Engineer: This site mixes greasy side chains with lysines, arginines and exposed strand backbone, so a binder must cover hydrophobic surface without stranding polar groups. The target is a Eubacteriales protein containing a DNA mismatch repair MutS-like N-terminal domain.

Target sequence: MGIINMIQTIKLVHKLDIILVKIGKFYQVYGKDAYIISYLFGYKLKRVENVMVCGFPLSSVNKIISILEDKKINYLIVDRRNNYEVDERLDNKNLNNYTKYFEKAKKYISYKTRIDNINNFLLENIDKEDFKDIIRKMEDVINERGEISSH

Starting minibinder, 72 residues: QEDFSERDYLDNNFLMDALEALFSGDPKNESNEDIIEEVADAYREEFEDEEEFEEFKEDLIEYLEEIKEDFQ

In silico complex, binder last:
């Protein structure tokens, strides 16, 4: 009967819709939907009882749904306090980019942790004798791909 | 709208830190007011308008109360 079980039930029918759960003056998104919202808007992801969660205040929602509409990502707004009744939805039947953005979000989040760990390693080892060689080799790899402009 | 406002970002950080604290499993925090006061000190300096800060805290307390009951 809790929120997680209700969201799982809603997702059985609305598998490719971002479910925005309105709770008073705040919204929550869960699971894969939370990954997409965090990826698109930079909001924090938190794990709550084995579920990824992302939330935002009411003042943000119009900006968020405007961007979801522009990117053709279907969504469903349900009101927790009104028995999860649907307040609003986007239901593009011809093009829904949900899966595209989930795959982007999954890839981004997967690599961000690895990148953060590499960055921390580098910062912790600035004083090591071989650090200059390490940095130069990393820059050589990047420059070989041509993605860093010469100064 | 292209811009992600600094206000929305601040509100999200406060919200998610309070949510994290709610589910930390700390038995000494028996009310959402206790959780919010514990978290709020980190964000007190981020708000210039005292009324806006207090209003946000009250809304957050109500929100956390609902979440806490539903997750349990």
């Amino acid at each position: 009967m809790g929120i997680i079980n209700m969201i799982q039930t809603i997702k059985l029918v609305h598998k490719l819709d971002i479910i925005l759960v309105k709770i008073g003056k705040f919204y929550q998104v869960y699971g894969k939907d939370a990954y997409i919202i965090s990826y698109l808007f930079g909001y924090k992801l938190k794990r709550v009882e084995n579920v990824m969660v992302c939330g935002f205040p009411l003042s943000s929602v119009n900006k968020i749904i405007s961007i979801l509409e522009d990117k053709k990502i279907n969504y469903l707004i349900v009101d927790r306090r009104n028995n999860y009744e649907v307040d609003e939805r986007l239901d593009n039947k011809n093009l829904n980019n949900y899966t595209k953005y989930f795959e982007k979000a999954k890839k981004y989040i997967s690599y961000k942790t690895r990148i953060d760990n590499i960055n921390n390693f580098l910062l912790e080892n600035i004083d090591k004798e071989d650090f200059k060689d390490i940095i130069r080799k990393m820059e050589d790899v990047i420059n070989e791909r041509g993605e860093i402009s010469s100064h | 709208q292209e811009d992600f406002s600094e206000r929305d970002y601040l509100d999200n950080n406060f919200l998610m830190d309070a949510l994290e604290a709610l589910f930390s499993g700390d038995p000494k925090n028996e009310s959402n007011e206790d959780i919010i006061e514990e978290v709020a000190d980190a964000y007190r300096e981020e708000f210039e308008d005292e009324e806006e800060f207090e209003e946000f805290k009250e809304d957050l307390i109500e929100y956390l109360e609902e979440i806490k009951e539903d997750f349990q």

Analyst: All structures and binding outcomes here are computed, and none is measured. The binder's first helix lies along the target's Lys44, Val48 and Gly55, while its third covers the target's Ile23 and Phe26.

Engineer: Taking the start as the running best, what does isoleucine in place of the binder's Leu19 do?

Analyst: It comes out far behind in the prediction. Leu19 rests on the target's Val48, and the mutant has no reliable pose. Branching nearer the backbone may spoil the fit.

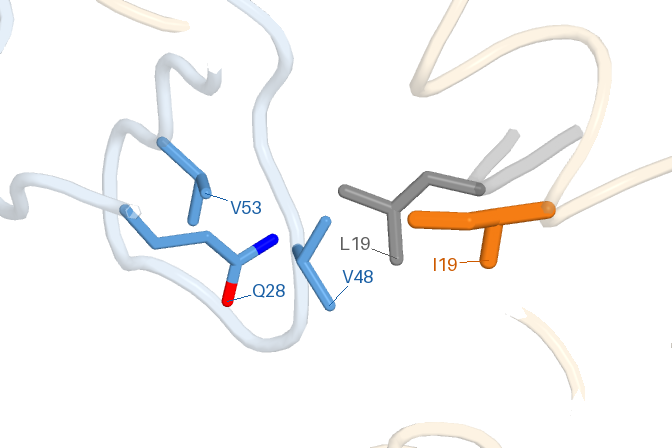
Isoleucine in place of Leu19 near target Gln28, Val48 and Val53, with the old side chain gray, the new orange and target residues blue. Only one of the repeated predictions is pictured each time, with dashes for its possible hydrogen bonds; only those that persist from model to model count as bonds in the text.

Engineer: And aspartate in place of Glu62, with asparagine in place of Phe71?

Analyst: The pair falls far behind in the prediction, with no dependable placement. Glu62 pairs with the target's Arg81, and Phe71 touches its Ile4, Tyr30, Val48 and Glu49. Shortening the acid or losing the ring could be responsible.

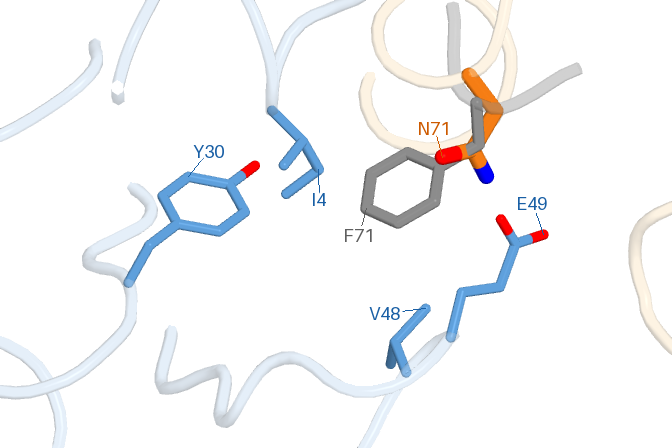
Asparagine in place of Phe71, overlaid on the earlier pose, near target Ile4, Tyr30, Val48 and Glu49.

Engineer: What about arginine in place of Asn12?

Analyst: The prediction puts it behind, and its pose is uncertain. Asn12 hydrogen-bonds to the backbone of target Lys44 and Gly55, where a long, charged side chain may not fit.

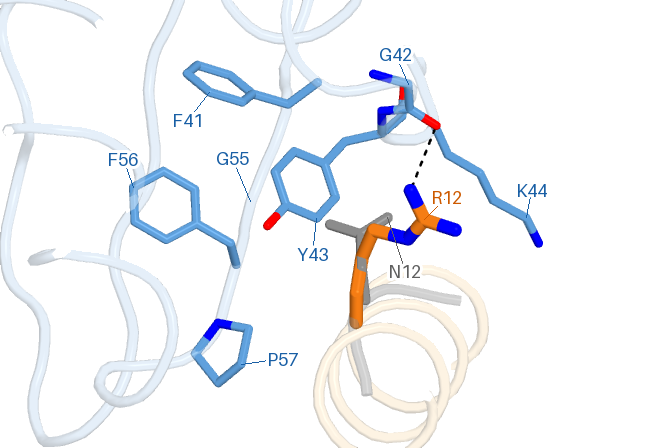
Arginine in place of Asn12, near target Tyr43, Lys44 and Gly55.

Engineer: Arginine in place of Phe23?

Analyst: This mutant comes out behind in the prediction, without a trustworthy pose. Phe23 covers the target's Val48, which probably prefers a nonpolar neighbour.

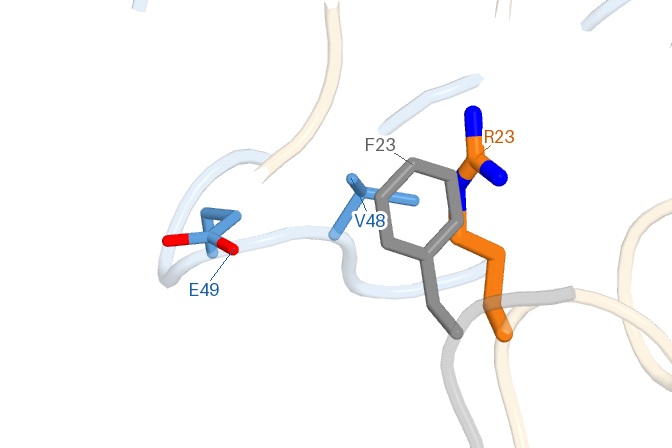
Arginine in place of Phe23, near target Val48 and Glu49.

Engineer: How does tryptophan in place of Leu15 fare?

Analyst: Far behind in the prediction, with no clear docking position. Leu15 nestles against the target's Phe26, Gly55 and Phe56, and the indole is plausibly too bulky there.

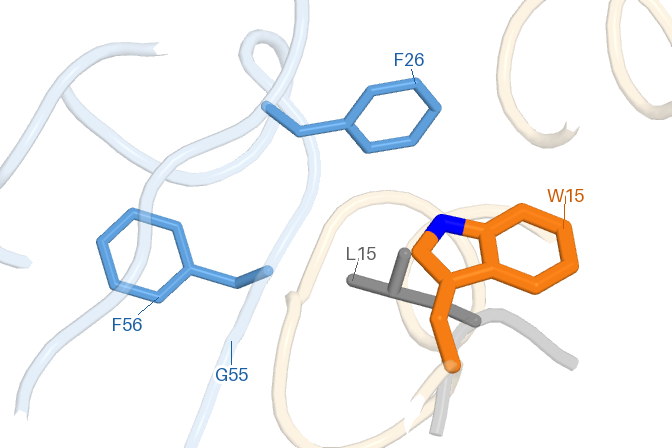
Tryptophan in place of Leu15, overlaid on the earlier pose, near target Phe26, Gly55 and Phe56.

Engineer: Phenylalanine in place of Tyr63?

Analyst: It comes out far ahead in the prediction and becomes the running best. The ring still meets the target's Ile23, Phe26 and Gln28, but the hydrogen bond to Gln28 goes. Binder Asp70 gains backbone bonding to target Ile3, and binder Phe71 to Ile3 and Ile4. Removing the hydroxyl may let this end settle better.

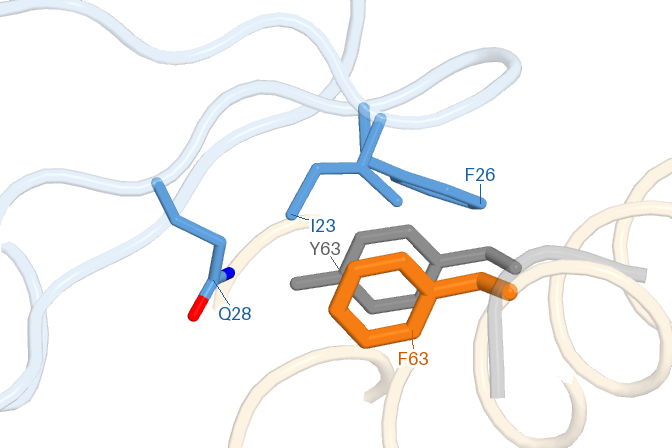
Phenylalanine in place of Tyr63, near target Ile23, Phe26 and Gln28.

Engineer: From there, glutamate in place of Asp3 and tryptophan in place of Glu66?

Analyst: Together they land behind in the prediction. Binder position 3 loses its backbone hydrogen bond to target Lys63. Trp66 touches the target's Ile23, Arg80 and Arg81 but cannot keep the glutamate's salt bridges to those arginines. The backbone bonds to target Ile3 and Ile4 also go, and neither substitution can be blamed alone.

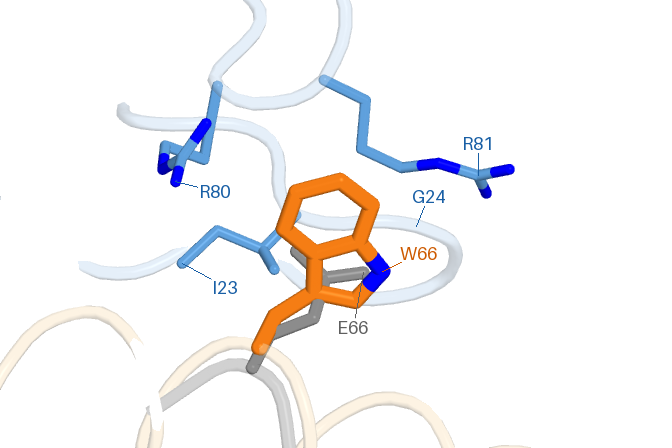
Tryptophan in place of Glu66, near target Ile23, Arg80 and Arg81.

Engineer: What happens with phenylalanine in place of Leu19?

Analyst: The prediction leaves it far behind. Both side chains touch the target's Val48 and Val53, so those contacts don't explain it. With isoleucine also trailing, leucine's particular shape seems to matter.

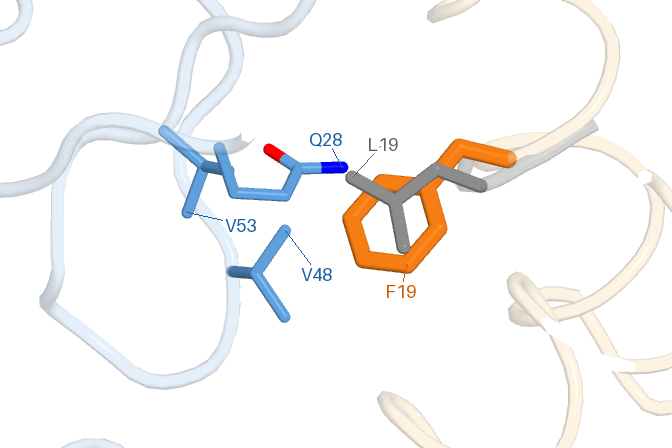
Phenylalanine in place of Leu19, near target Gln28, Val48 and Val53.

Engineer: Isoleucine in place of Phe63, plus tyrosine in place of Phe71?

Analyst: That mutant is far behind in the prediction. Ile63 keeps the target's Phe26 but loses Ile23 and Gln28. Tyr71 keeps target Glu49 but loses packing on Ile4 and Val48, and the backbone bonds to Ile3 and Ile4. Either substitution could account for the drop.

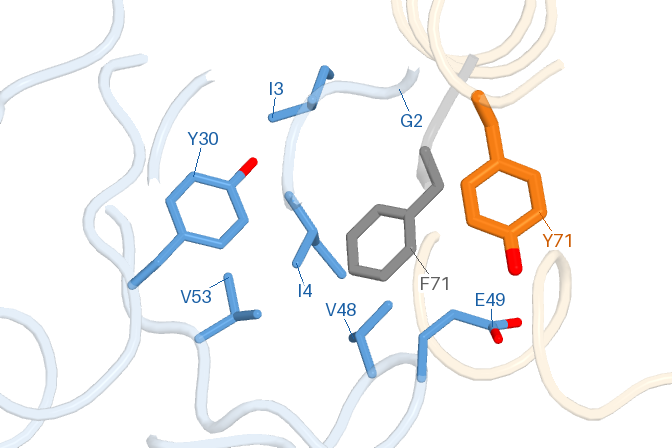
Tyrosine in place of Phe71, near target Ile3, Ile4, Val48 and Glu49.

Engineer: And glutamine in place of Met16?

Analyst: It comes out far behind in the prediction. Methionine spreads across the target's Lys44, Lys46, Val53, Cys54 and Gly55. Glutamine hydrogen-bonds to the backbone of Lys44 and Gly55 but packs only against Lys44. The new bonds apparently cannot repay the lost nonpolar coverage.

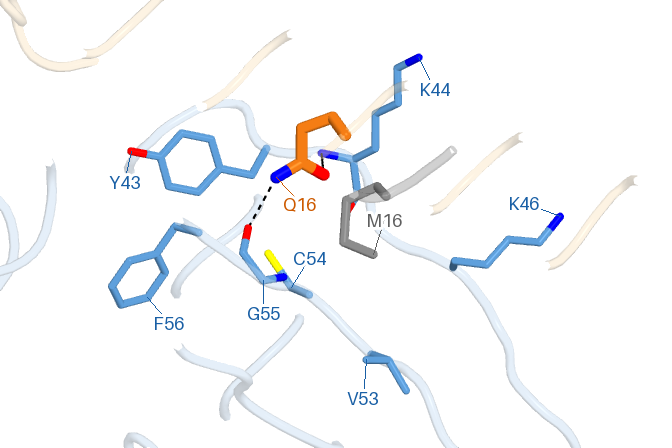
Glutamine in place of Met16, near target Lys44, Lys46, Val53, Cys54 and Gly55.

Engineer: Asparagine in place of Asp17, with phenylalanine in place of Glu62?

Analyst: In the prediction these fall far behind, leaving the pose unresolved. They remove the acids paired with target Lys44 and Arg81, respectively. Lost charge pairing is a plausible cause, though their shares are unknown.

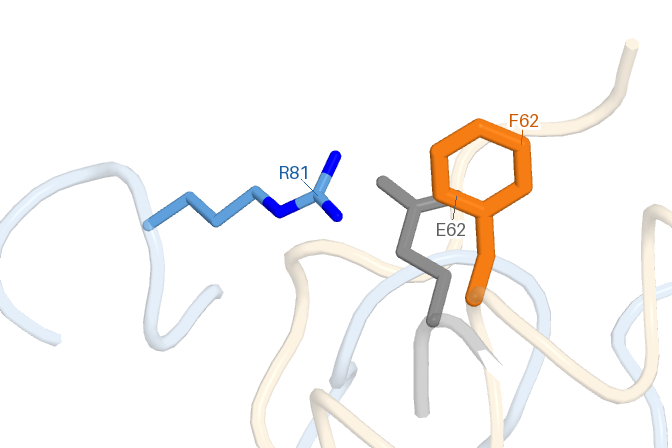
Phenylalanine in place of Glu62, overlaid on the earlier pose, near target Arg81.

Engineer: What about aspartate in place of Glu2 and histidine in place of Phe56?

Analyst: The pair comes out ahead in the prediction, giving a new running best. Glu2 grazes the target's Ile67, whereas Asp2 has no lasting contact. His56 leans on target Phe26, as the phenylalanine does. Binder Asp8 and Asp59 gain salt bridges to target Lys63 and Lys25, which may help, but neither substitution is isolated.

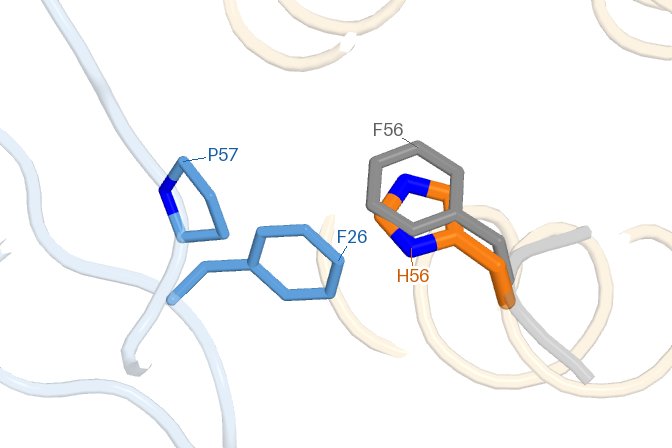
Histidine in place of Phe56, near target Phe26 and Pro57.

Engineer: On that background, tyrosine in place of Phe63?

Analyst: The reversal drops far behind in the prediction. The hydrogen bond to target Gln28 returns, while binder Ile67 loses contact with target Ile3 and Gln28. Both comparisons suggest the hydroxyl costs more than its bond provides.

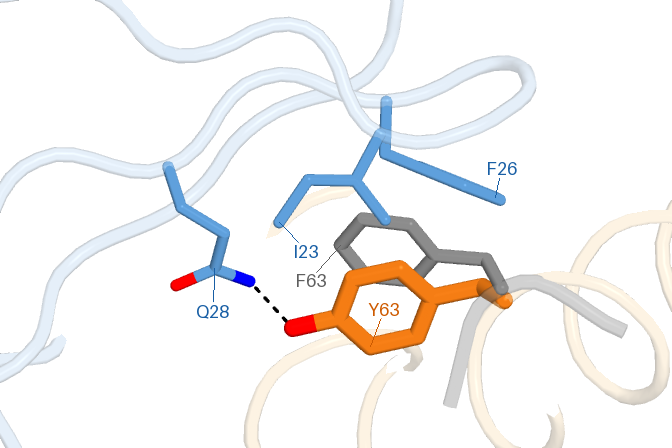
Tyrosine in place of Phe63, near target Ile23, Phe26 and Gln28.

Engineer: Glutamate in place of Asp11?

Analyst: The prediction places it far behind. Asp11 sits against the target's Pro57, whereas Glu11 finds no stable partner and the binder docks differently. The longer acid may not fit the original arrangement.

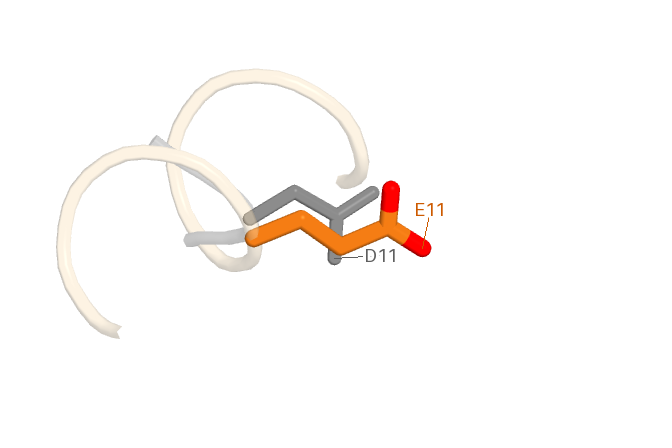
Glutamate in place of Asp11, with the old binder overlaid on the new pose and no target residue near enough to draw.

Engineer: How about glutamine in place of Asn12?

Analyst: It moves ahead in the prediction and is now the running best. Gln12 keeps the contact with target Tyr43 and the bonds to the Lys44 and Gly55 backbone, and adds packing against Lys44 and Phe56. Unlike arginine, it probably extends the reach while preserving a well-matched neutral amide.

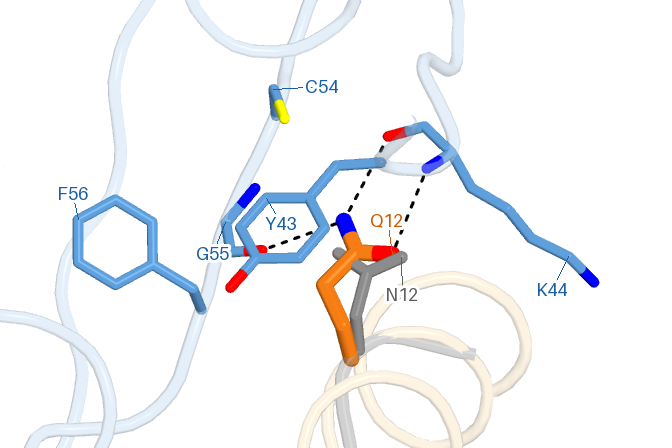
Glutamine in place of Asn12, near target Tyr43, Lys44, Gly55 and Phe56.

Engineer: Glutamate in place of Asp8?

Analyst: It comes out about level in the prediction, so Asp8 stays. Either acid pairs with the target's Lys63, whose flexibility probably accommodates both lengths.

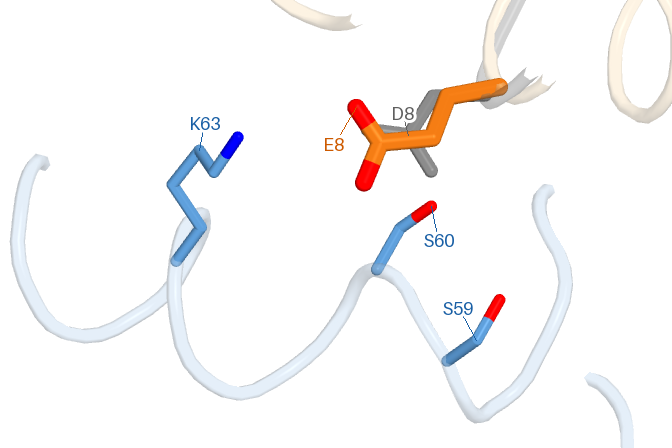
Glutamate in place of Asp8, near target Ser59, Ser60 and Lys63.

Engineer: Threonine in place of Ser5, with glutamine in place of Leu15?

Analyst: They come out far behind in the prediction, with no convincing pose. Ser5 has no persistent target contact, while Leu15 covers target Gly55 and Phe56. That makes the polar glutamine the likelier cause, though it is not isolated.

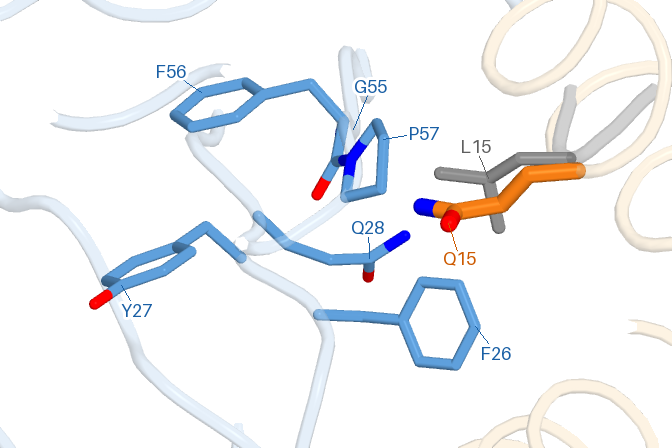
Glutamine in place of Leu15, overlaid on the earlier pose, near target Phe26, Gly55 and Phe56.

Engineer: Which design is best overall?

Analyst: The one carrying Asp2, Gln12, His56 and Phe63. It comes out far ahead of the start in the prediction, with a confidently modelled interface.

Final sequence: QDDFSERDYLDQNFLMDALEALFSGDPKNESNEDIIEEVADAYREEFEDEEEFEEHKEDLIEFLEEIKEDFQ

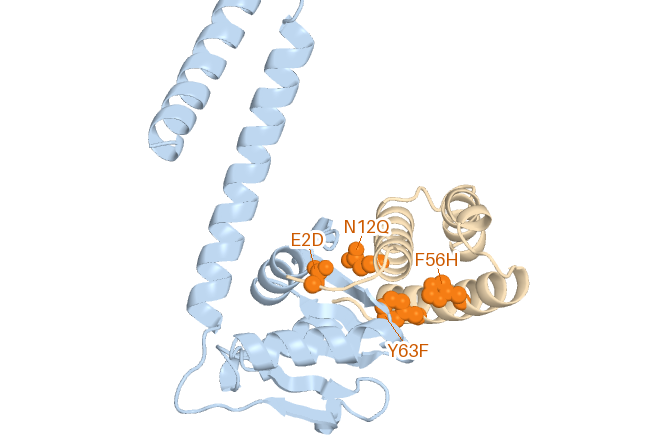
The final complex, with the target pale blue, the binder pale orange and side chains that differ from the start as orange spheres.

Engineer: So what does this target want from a binder?

Analyst: The predictions favor closely fitted nonpolar side chains on the binder's first helix: Leu15 on target Gly55 and Phe56, Met16 across Val53 to Gly55, and Leu19 and Phe23 on Val48. Binder Gln12 supplies an amide for exposed target backbone. Binder Phe63 covers target Ile23 and Phe26, while binder Phe71 packs and backbone-bonds at target Ile4.

Around that core, the favored design pairs binder acids at 8, 17, 20, 59, 66 and 70 with target lysines and arginines, though evidence for individual pairs is limited. The predictions disfavor a hydroxyl at binder position 63, arginine at 12 or 23, a longer acid at 11, extra bulk at 15, reshaping Leu19, and trading Met16's packing for hydrogen bonds.